Designing an antibody against a Streptomyces WYL domain-containing protein

The target sequence, from a Streptomyces WYL domain-containing protein: PDPCNGIPFATDTEEIIAGYATQIPHADVRQLAHAVDGGTAVTIEYVATTGSRTIRTISGLDLDPPYLYAWCHLRDAERVFTLSRIHAVMPPA

The starting binder, an antibody Fv: VH: EVQLVQSGAEVKKPGASVKVSCKASGYTSRRYDIHWVRQAPGQGLEWIGGIDPEDGETFYRRKFQGRVTMTADTSTSTVYMELSSLRSEDTAVYYCARSRLFEYHFDYWGQGTLVTVSS VL: DVQVTQSPSSLSASVGDRVTITCRSSESLIDDLGDNSLSWYLHKPGKAPQLLIYEASIRASGVPDRFSGSGSGTDFTLTISSLQPEDFATYYCQQYLSYPLTFGQGTKVEIK

Predicted starting complex, target first:
Amino acid sequence: PDPCNGIPFATDTEEIIAGYATQIPHADVRQLAHAVDGGTAVTIEYVATTGSRTIRTISGLDLDPPYLYAWCHLRDAERVFTLSRIHAVMPPA
Amino acid sequence: EVQLVQSGAEVKKPGASVKVSCKASGYTSRRYDIHWVRQAPGQGLEWIGGIDPEDGETFYRRKFQGRVTMTADTSTSTVYMELSSLRSEDTAVYYCARSRLFEYHFDYWGQGTLVTVSS
Amino acid sequence: DVQVTQSPSSLSASVGDRVTITCRSSESLIDDLGDNSLSWYLHKPGKAPQLLIYEASIRASGVPDRFSGSGSGTDFTLTISSLQPEDFATYYCQQYLSYPLTFGQGTKVEIK
Repeated sequence: PDPCNGIPFATDTEEIIAGYATQIPHADVRQLAHAVDGGTAVTIEYVATTGSRTIRTISGLDLDPPYLYAWCHLRDAERVFTLSRIHAVMPPA
Repeated sequence: EVQLVQSGAEVKKPGASVKVSCKASGYTSRRYDIHWVRQAPGQGLEWIGGIDPEDGETFYRRKFQGRVTMTADTSTSTVYMELSSLRSEDTAVYYCARSRLFEYHFDYWGQGTLVTVSS
Repeated sequence: DVQVTQSPSSLSASVGDRVTITCRSSESLIDDLGDNSLSWYLHKPGKAPQLLIYEASIRASGVPDRFSGSGSGTDFTLTISSLQPEDFATYYCQQYLSYPLTFGQGTKVEIK
């Protein structure tokens, strides 16, 4: 049997993200992984340690687990995001 | 295994310069800055400035602007801080410390370098 | 510049005591992601400072669970739930919302 049997991930990037962002569904993991690998933008819901929620369009994604570095269009600056604090992934606005 | 190892103690006269080194190991410098923080006798911690060793970008506290220069040598994973026009009030223990880019709390520190400025 | 001020400047306590140290910032330390940009350090003479808490409440790796941080915005507290002999030291808060990075003046904790 394939040693990857039962693993639903198409790419290494998907597998890595899934290991850190356990709070989001597979479809969101795939979308984020596609944006990382494809160099494209994505919109995320981010929940801070205070419980504050924000929606951000980000680009230039650079995966450095457990973190994700990206250009944040809300702030017009580069930022670091913690993967376990991403609560949803959506197409860019 | 992350380590920051600093050069040894220095004794200087007023008006001289001092250059302290900080050699980093156990991590890659991408996405990390090195900052310098000092403590004069009987005083608290004072941030001096920082450097991104990847591109050499520096940020200095205003009171040190014009007297401090920070540089990085990526081939040796070493950052340097040079402080010029020394005065007796510059006597302090100087620490290098690591932070993540955009999250400037200091998770690893060097052992400290005592710089004594006396006539 | 963002200033942070600690209280008290010093205190004496016995082993086993609950100790609290406060840090007040001149402006809110909540960043644009909604996280508090506040850290706490322990510093003993002759040793490097040691990170205890970051983001106001997250314990750094290897830090005993008797250390906890709380507060948000402008008012923060470091709590040591049961003081141990190795905990006498000077404690500093530090803001990292904006440059220049600034430390509180320190709180010296002495064991009776």

Binder residues carry H: for the heavy chain or L: for the light chain, and target residues have no prefix. Numbering is sequential along each chain. All structures and outcomes here are computed predictions, unverified by experiment.

The site has two sides. The heavy chain meets acidic D62 and E78, along with Y67, Y69 and V80. The light chain faces basic R56, R75, R79 and R85, aromatic Y46 and F81, and the stretch from A48 to T50. Each variant is built on and compared with the baseline, the best design so far.

How does H:R30T with H:R31I change affinity for the target? Both CDR-H1 arginines form salt bridges with D62, and H:R31 also pairs with E78 and rests against Y69.

Result: It probably lowers it sharply, and the baseline stands. The model finds no reliable binding arrangement, plausibly because the acidic patch loses two partners at once.

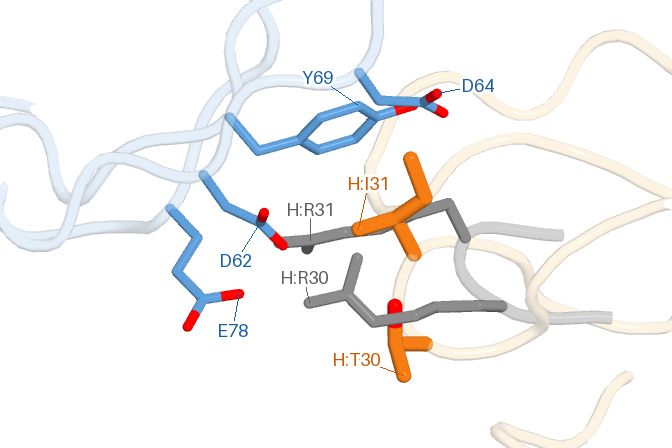
H:R30T and H:R31I near D62, Y69 and E78, with old side chains gray, new ones orange and target residues blue. The close-ups each come from a single predicted structure, whose polar contacts are dashed; a bond that most other predictions lack is treated as absent in the text.

Would L:D31E with L:G34P strengthen the binder's grip? In CDR-L1, L:D31 pairs with R79, and the backbone of L:G34 hydrogen-bonds to T50.

Result: No, the predicted grip is far weaker, and the binder cannot be placed with confidence. Proline may distort the loop, though its effect is not isolated.

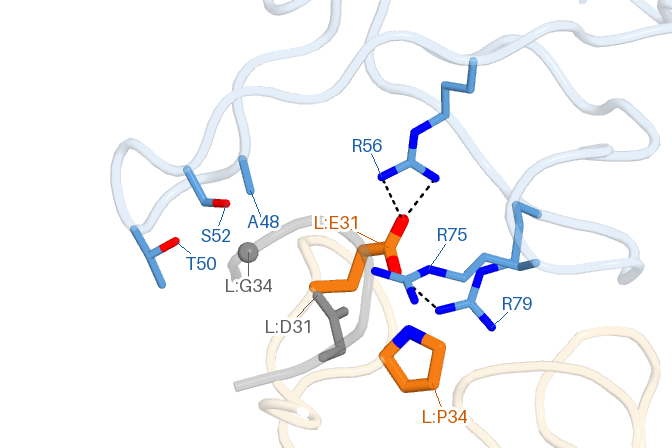
L:D31E and L:G34P near T50 and R79.

Does the H:E103L variant outperform the baseline at binding? This CDR-H3 glutamate lies against V80.

Result: Yes, it is predicted to, and it becomes the baseline. Leucine touches both V80 and Y67, and the H:L101 backbone gains a hydrogen bond to Y69. A nonpolar side chain seems to suit this surface, outweighing the loss of salt bridges from L:D31 to R79 and L:D32 to R56.

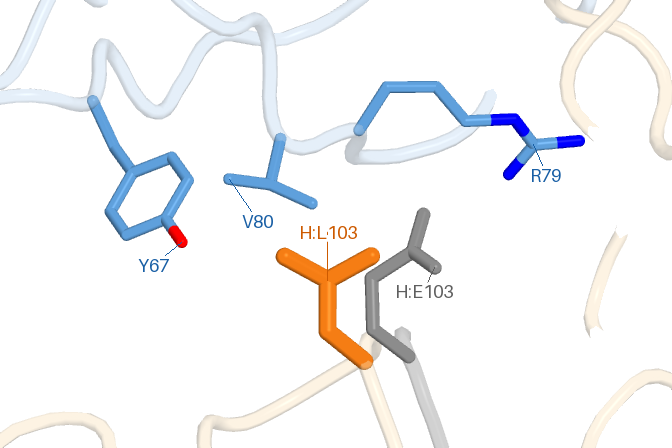
H:E103L beside Y67 and V80.

What would you expect from H:R31K with L:D32Y? H:R31 bridges D62 and E78, while L:D32 pairs with R75 and R79 and bonds to R56 through its backbone.

Result: Expect much weaker binding. No dependable structure emerges to explain it. Lysine may not span the acids as arginine does, and tyrosine removes a charge, so either could be responsible.

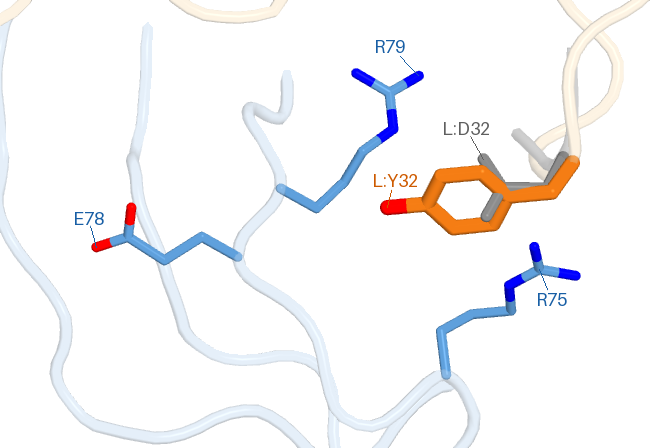
L:D32Y near R75 and R79.

How does H:R31Y with H:Y32L change affinity? H:R31 contacts D62, E78 and Y69, whereas H:Y32 has no consistent target contact.

Result: It probably raises it, and both substitutions join the baseline. H:Y31 hydrogen-bonds to D62 and lies against D62, D64 and Y69, while H:S29 gains a bond to D64. These contacts may compensate for the lost salt bridges, but H:L32 could also help by reshaping the loop.

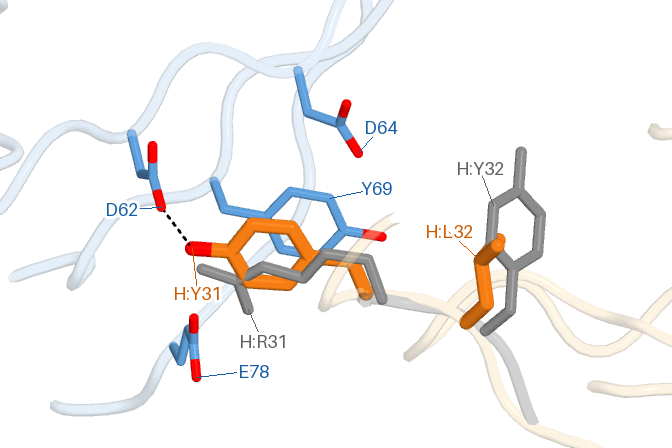
H:R31Y and H:Y32L near D62, D64 and Y69.

Would H:L101K, H:H105W and L:D35E together strengthen the grip? H:L101 touches Y69 and bonds to it through the backbone, and H:H105 makes no steady contact. L:D35 touches A48, hydrogen-bonds to T49 and pairs with R85.

Result: Yes, modelled binding strengthens, and all three carry forward. The longer L:E35 keeps the aspartate's contacts and adds packing against T49. H:K101 retains only the backbone bond, and H:W105 grazes Y67. The added packing may help, but no single substitution can take the credit.

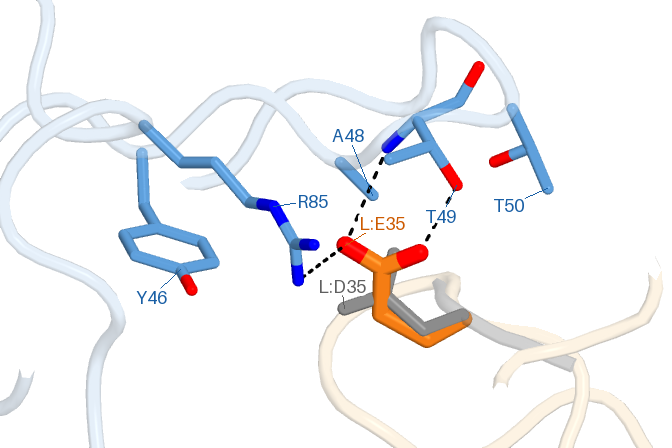
L:D35E beside A48, T49 and R85.

Does the variant with H:Y27I and L:E55W outperform the baseline? H:Y27 has no lasting target contact, and L:E55 in CDR-L2 pairs with R85.

Result: No, it is predicted to underperform. Tryptophan settles against T49, and R85 loses its salt bridges to both L:E55 and L:E35. Leaving that charge without these partners is a likely cost.

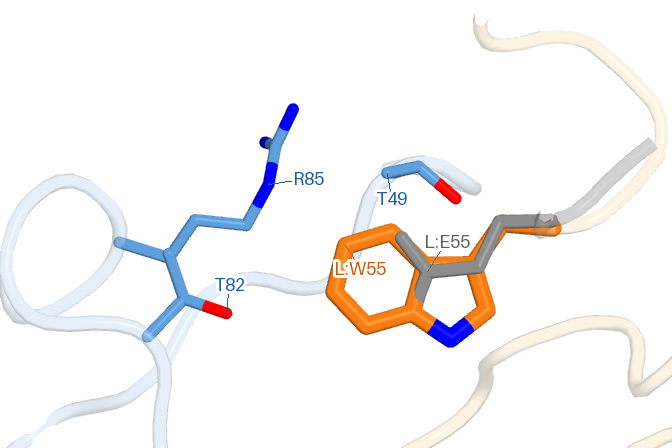
L:E55W near T49 and R85.

What would you expect from H:S29Y, H:R100W and H:F102K? H:S29 hydrogen-bonds to D64, H:R100 pairs with D64 and touches Y67, and H:F102 lies against Y69 and E78.

Result: Expect far weaker binding. H:Y29 touches D64, H:W100 spreads over D64, P66, Y67 and Y69, and H:K102 shifts to V80. The new contacts apparently cannot replace the salt bridge and the phenylalanine's fit.

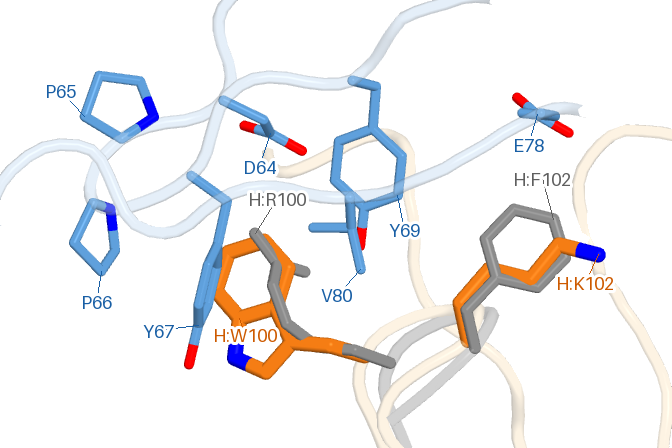
H:R100W and H:F102K near D64, Y67, Y69 and V80.

How does L:L33Q change affinity? The leucine nestles against Y46, R56 and F81.

Result: It probably leaves it about unchanged, so the baseline stays. Glutamine keeps F81 and hydrogen-bonds to the V80 backbone, which may offset the lost packing.

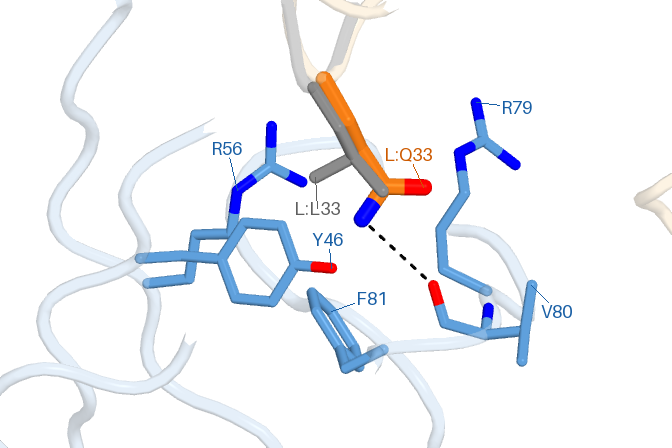
L:L33Q among Y46, R56, V80 and F81.

Would H:Y31A with L:D32G strengthen the grip? H:Y31 contacts D62, D64 and Y69, and L:D32 now pairs with R56, R75 and R79.

Result: No, the computed grip weakens greatly. Alanine only brushes D64 and Y69, glycine keeps just the backbone bond to R56, and H:S29 releases D64. Stripping side chains from both sides of the site likely explains the drop.

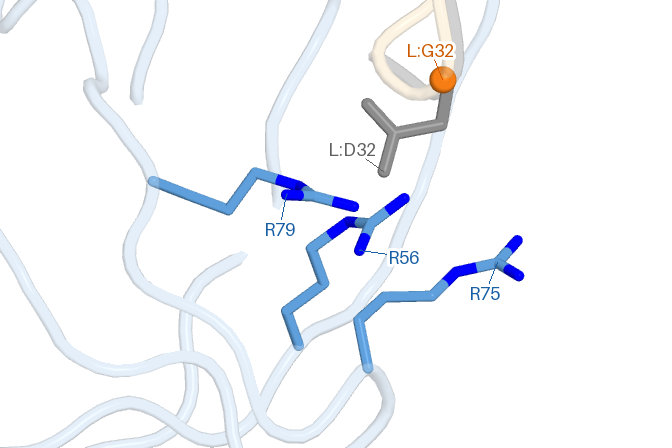
L:D32G near R56, R75 and R79.

Does the H:K101L variant outperform the baseline? The lysine holds Y69 through a backbone hydrogen bond.

Result: No, they are predicted to perform alike, and lysine stays. Leucine keeps the bond and adds packing against Y69 without clear benefit. This suggests that lysine did not drive the earlier three-substitution gain.

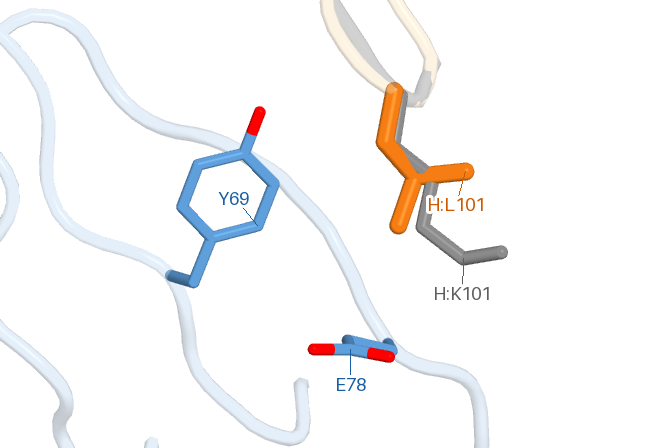
H:K101L near Y69 and E78.

What would you expect from H:Y31D? The tyrosine hydrogen-bonds to D62 and leans on D64 and Y69.

Result: Expect much weaker binding. Aspartate still touches Y69 but puts a negative charge beside D62 and D64, making repulsion the likely cause.

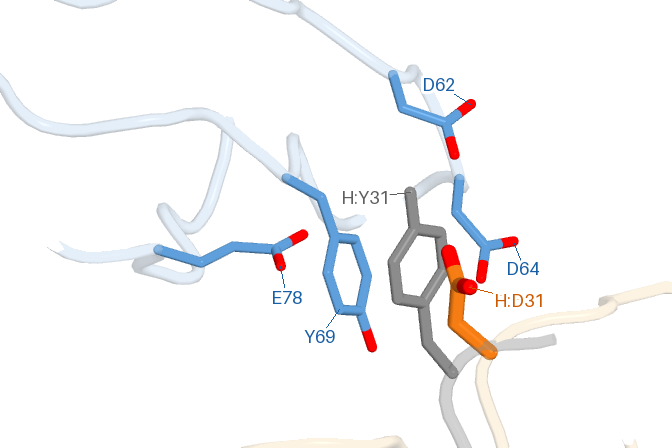
H:Y31D beside D62, D64 and Y69.

How do H:R100V, H:K101L and H:F102G change affinity? H:R100 contacts D64 and Y67, the H:K101 backbone bonds to Y69, and H:F102 rests on Y69 and E78.

Result: They probably lower it sharply. Valine keeps Y67 but loses the D64 salt bridge, and glycine merely skims V80. Since H:K101L alone is neutral, the missing arginine, the missing ring or both are the likely cause.

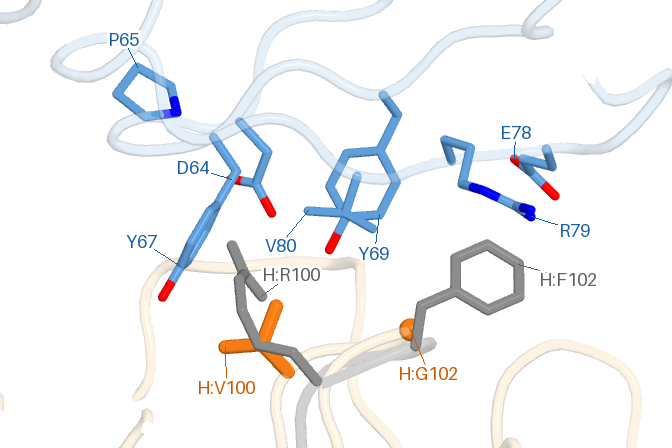
H:R100V and H:F102G near D64, Y67, Y69 and E78.

Would H:Y27F, L:D32F and L:L33V strengthen the grip? H:Y27 makes no steady contact, L:D32 pairs with R56, R75 and R79, and L:L33 touches Y46, R56 and F81.

Result: No, predicted binding stays roughly where it was, and none is kept. L:F32 retains the backbone bond to R56 and lies against R75, R79 and F81, while valine still reaches Y46 and F81. Aromatic rings can sit favorably against arginines, which may make up for the salt bridges.

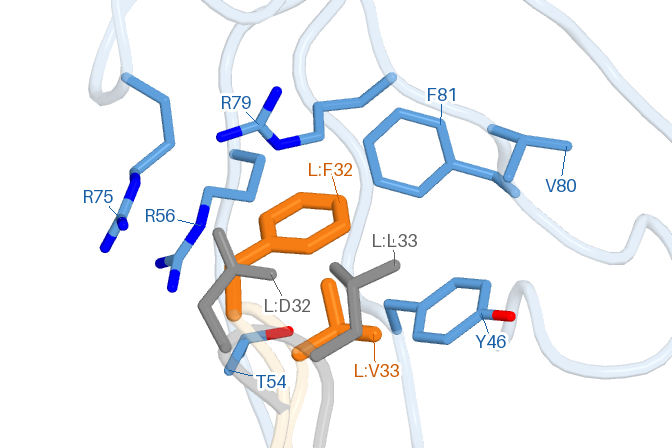
L:D32F and L:L33V near Y46, R75, R79 and F81.

Does the variant with L:D32N and L:L33K outperform the baseline? It replaces the same arginine-bound aspartate and the leucine against Y46, R56 and F81.

Result: No, it is predicted to fall far short. Asparagine keeps only the backbone bond to R56. Lysine touches Y46, A77 and F81 and bonds to the A77 and V80 backbones. Removing a negative charge while adding a positive one probably suits this basic patch poorly.

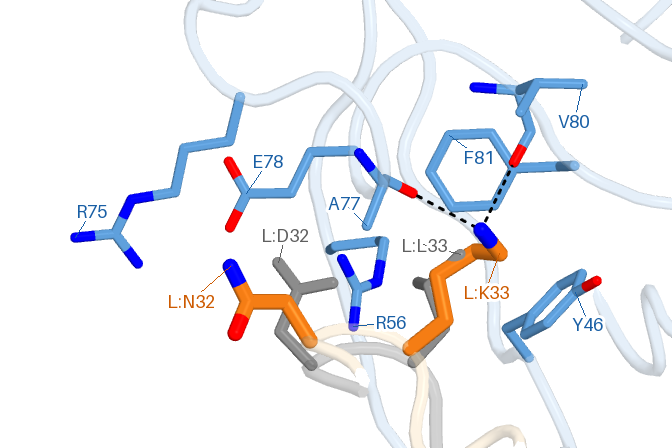
L:D32N and L:L33K near R56, R75, A77 and F81.

What would you expect from H:Y31R? This swaps the tyrosine against D62, D64 and Y69 for the original residue.

Result: Expect roughly unchanged binding, so tyrosine stays. Arginine regains its salt bridges to D62 and E78 and touches Y69. Both residues seem to suit the position, so the earlier gain cannot be assigned to tyrosine alone.

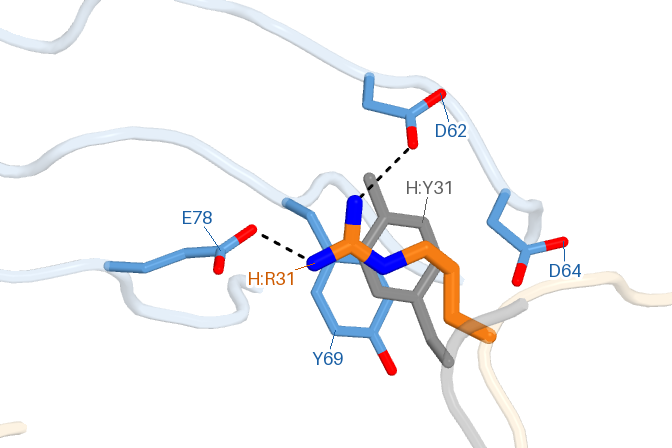
H:Y31R beside D62, Y69 and E78.

How does L:D32Y alone change affinity? The aspartate forms salt bridges with R56, R75 and R79.

Result: It probably leaves it about unchanged, and aspartate stays. Tyrosine keeps the backbone bond to R56, rests against R79 and F81, and bonds to the V80 backbone, apparently a fair exchange. This casts suspicion on H:R31K in the earlier pairing, although the baseline has since changed.

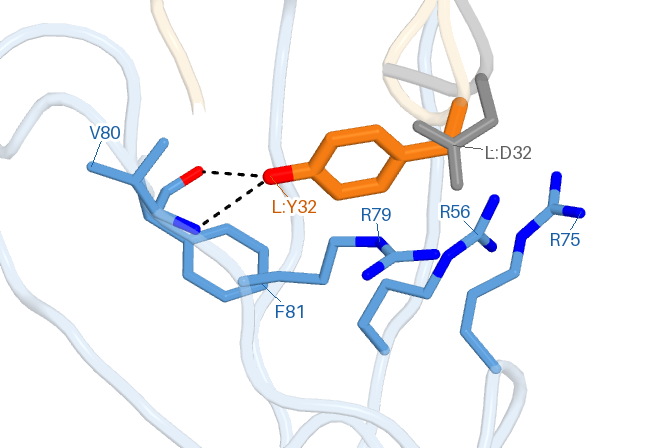
L:D32Y near R56, R79, V80 and F81.

The best design overall carries H:R31Y, H:Y32L, H:L101K, H:E103L, H:H105W and L:D35E. It is predicted to bind far better than the start, with a confidently modelled interface.

Its sequence: VH: EVQLVQSGAEVKKPGASVKVSCKASGYTSRYLDIHWVRQAPGQGLEWIGGIDPEDGETFYRRKFQGRVTMTADTSTSTVYMELSSLRSEDTAVYYCARSRKFLYWFDYWGQGTLVTVSS VL: DVQVTQSPSSLSASVGDRVTITCRSSESLIDDLGENSLSWYLHKPGKAPQLLIYEASIRASGVPDRFSGSGSGTDFTLTISSLQPEDFATYYCQQYLSYPLTFGQGTKVEIK

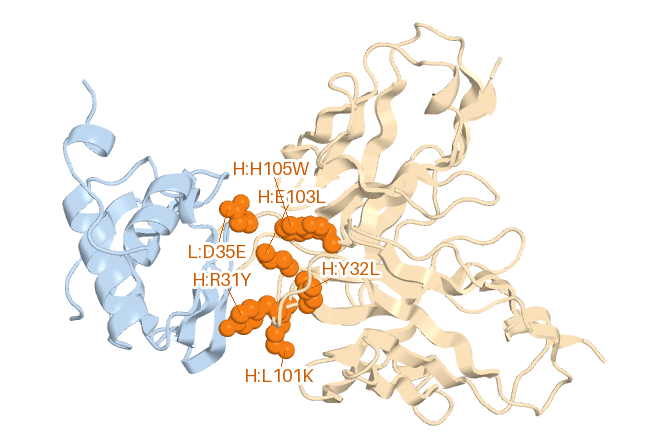
The final complex, with the target pale blue, the binder pale orange and substituted side chains as orange spheres.

On the heavy chain, the predictions favor tyrosine or arginine at H:31, able to bond to D62 while resting on Y69, with H:S29 and H:R30 also engaging the acidic patch. They favor nonpolar leucine at H:103 against Y67 and V80. They also favor keeping H:R100 for D64 and H:F102 for Y69, although these two are only changed together. H:101 bonds through its backbone and accepts lysine or leucine.

On the light chain, the predictions favor aspartate or an aromatic ring at L:32 among the arginines, an uncharged side chain at L:33 against F81, and glutamates at L:35 and L:55 for R85.

The clearest thing to avoid is an acid at H:31. Combined substitutions also argue, less directly, against alanine, isoleucine or lysine there, small neutral residues at L:32, a positive charge at L:33, proline in place of L:G34 and tryptophan at L:55.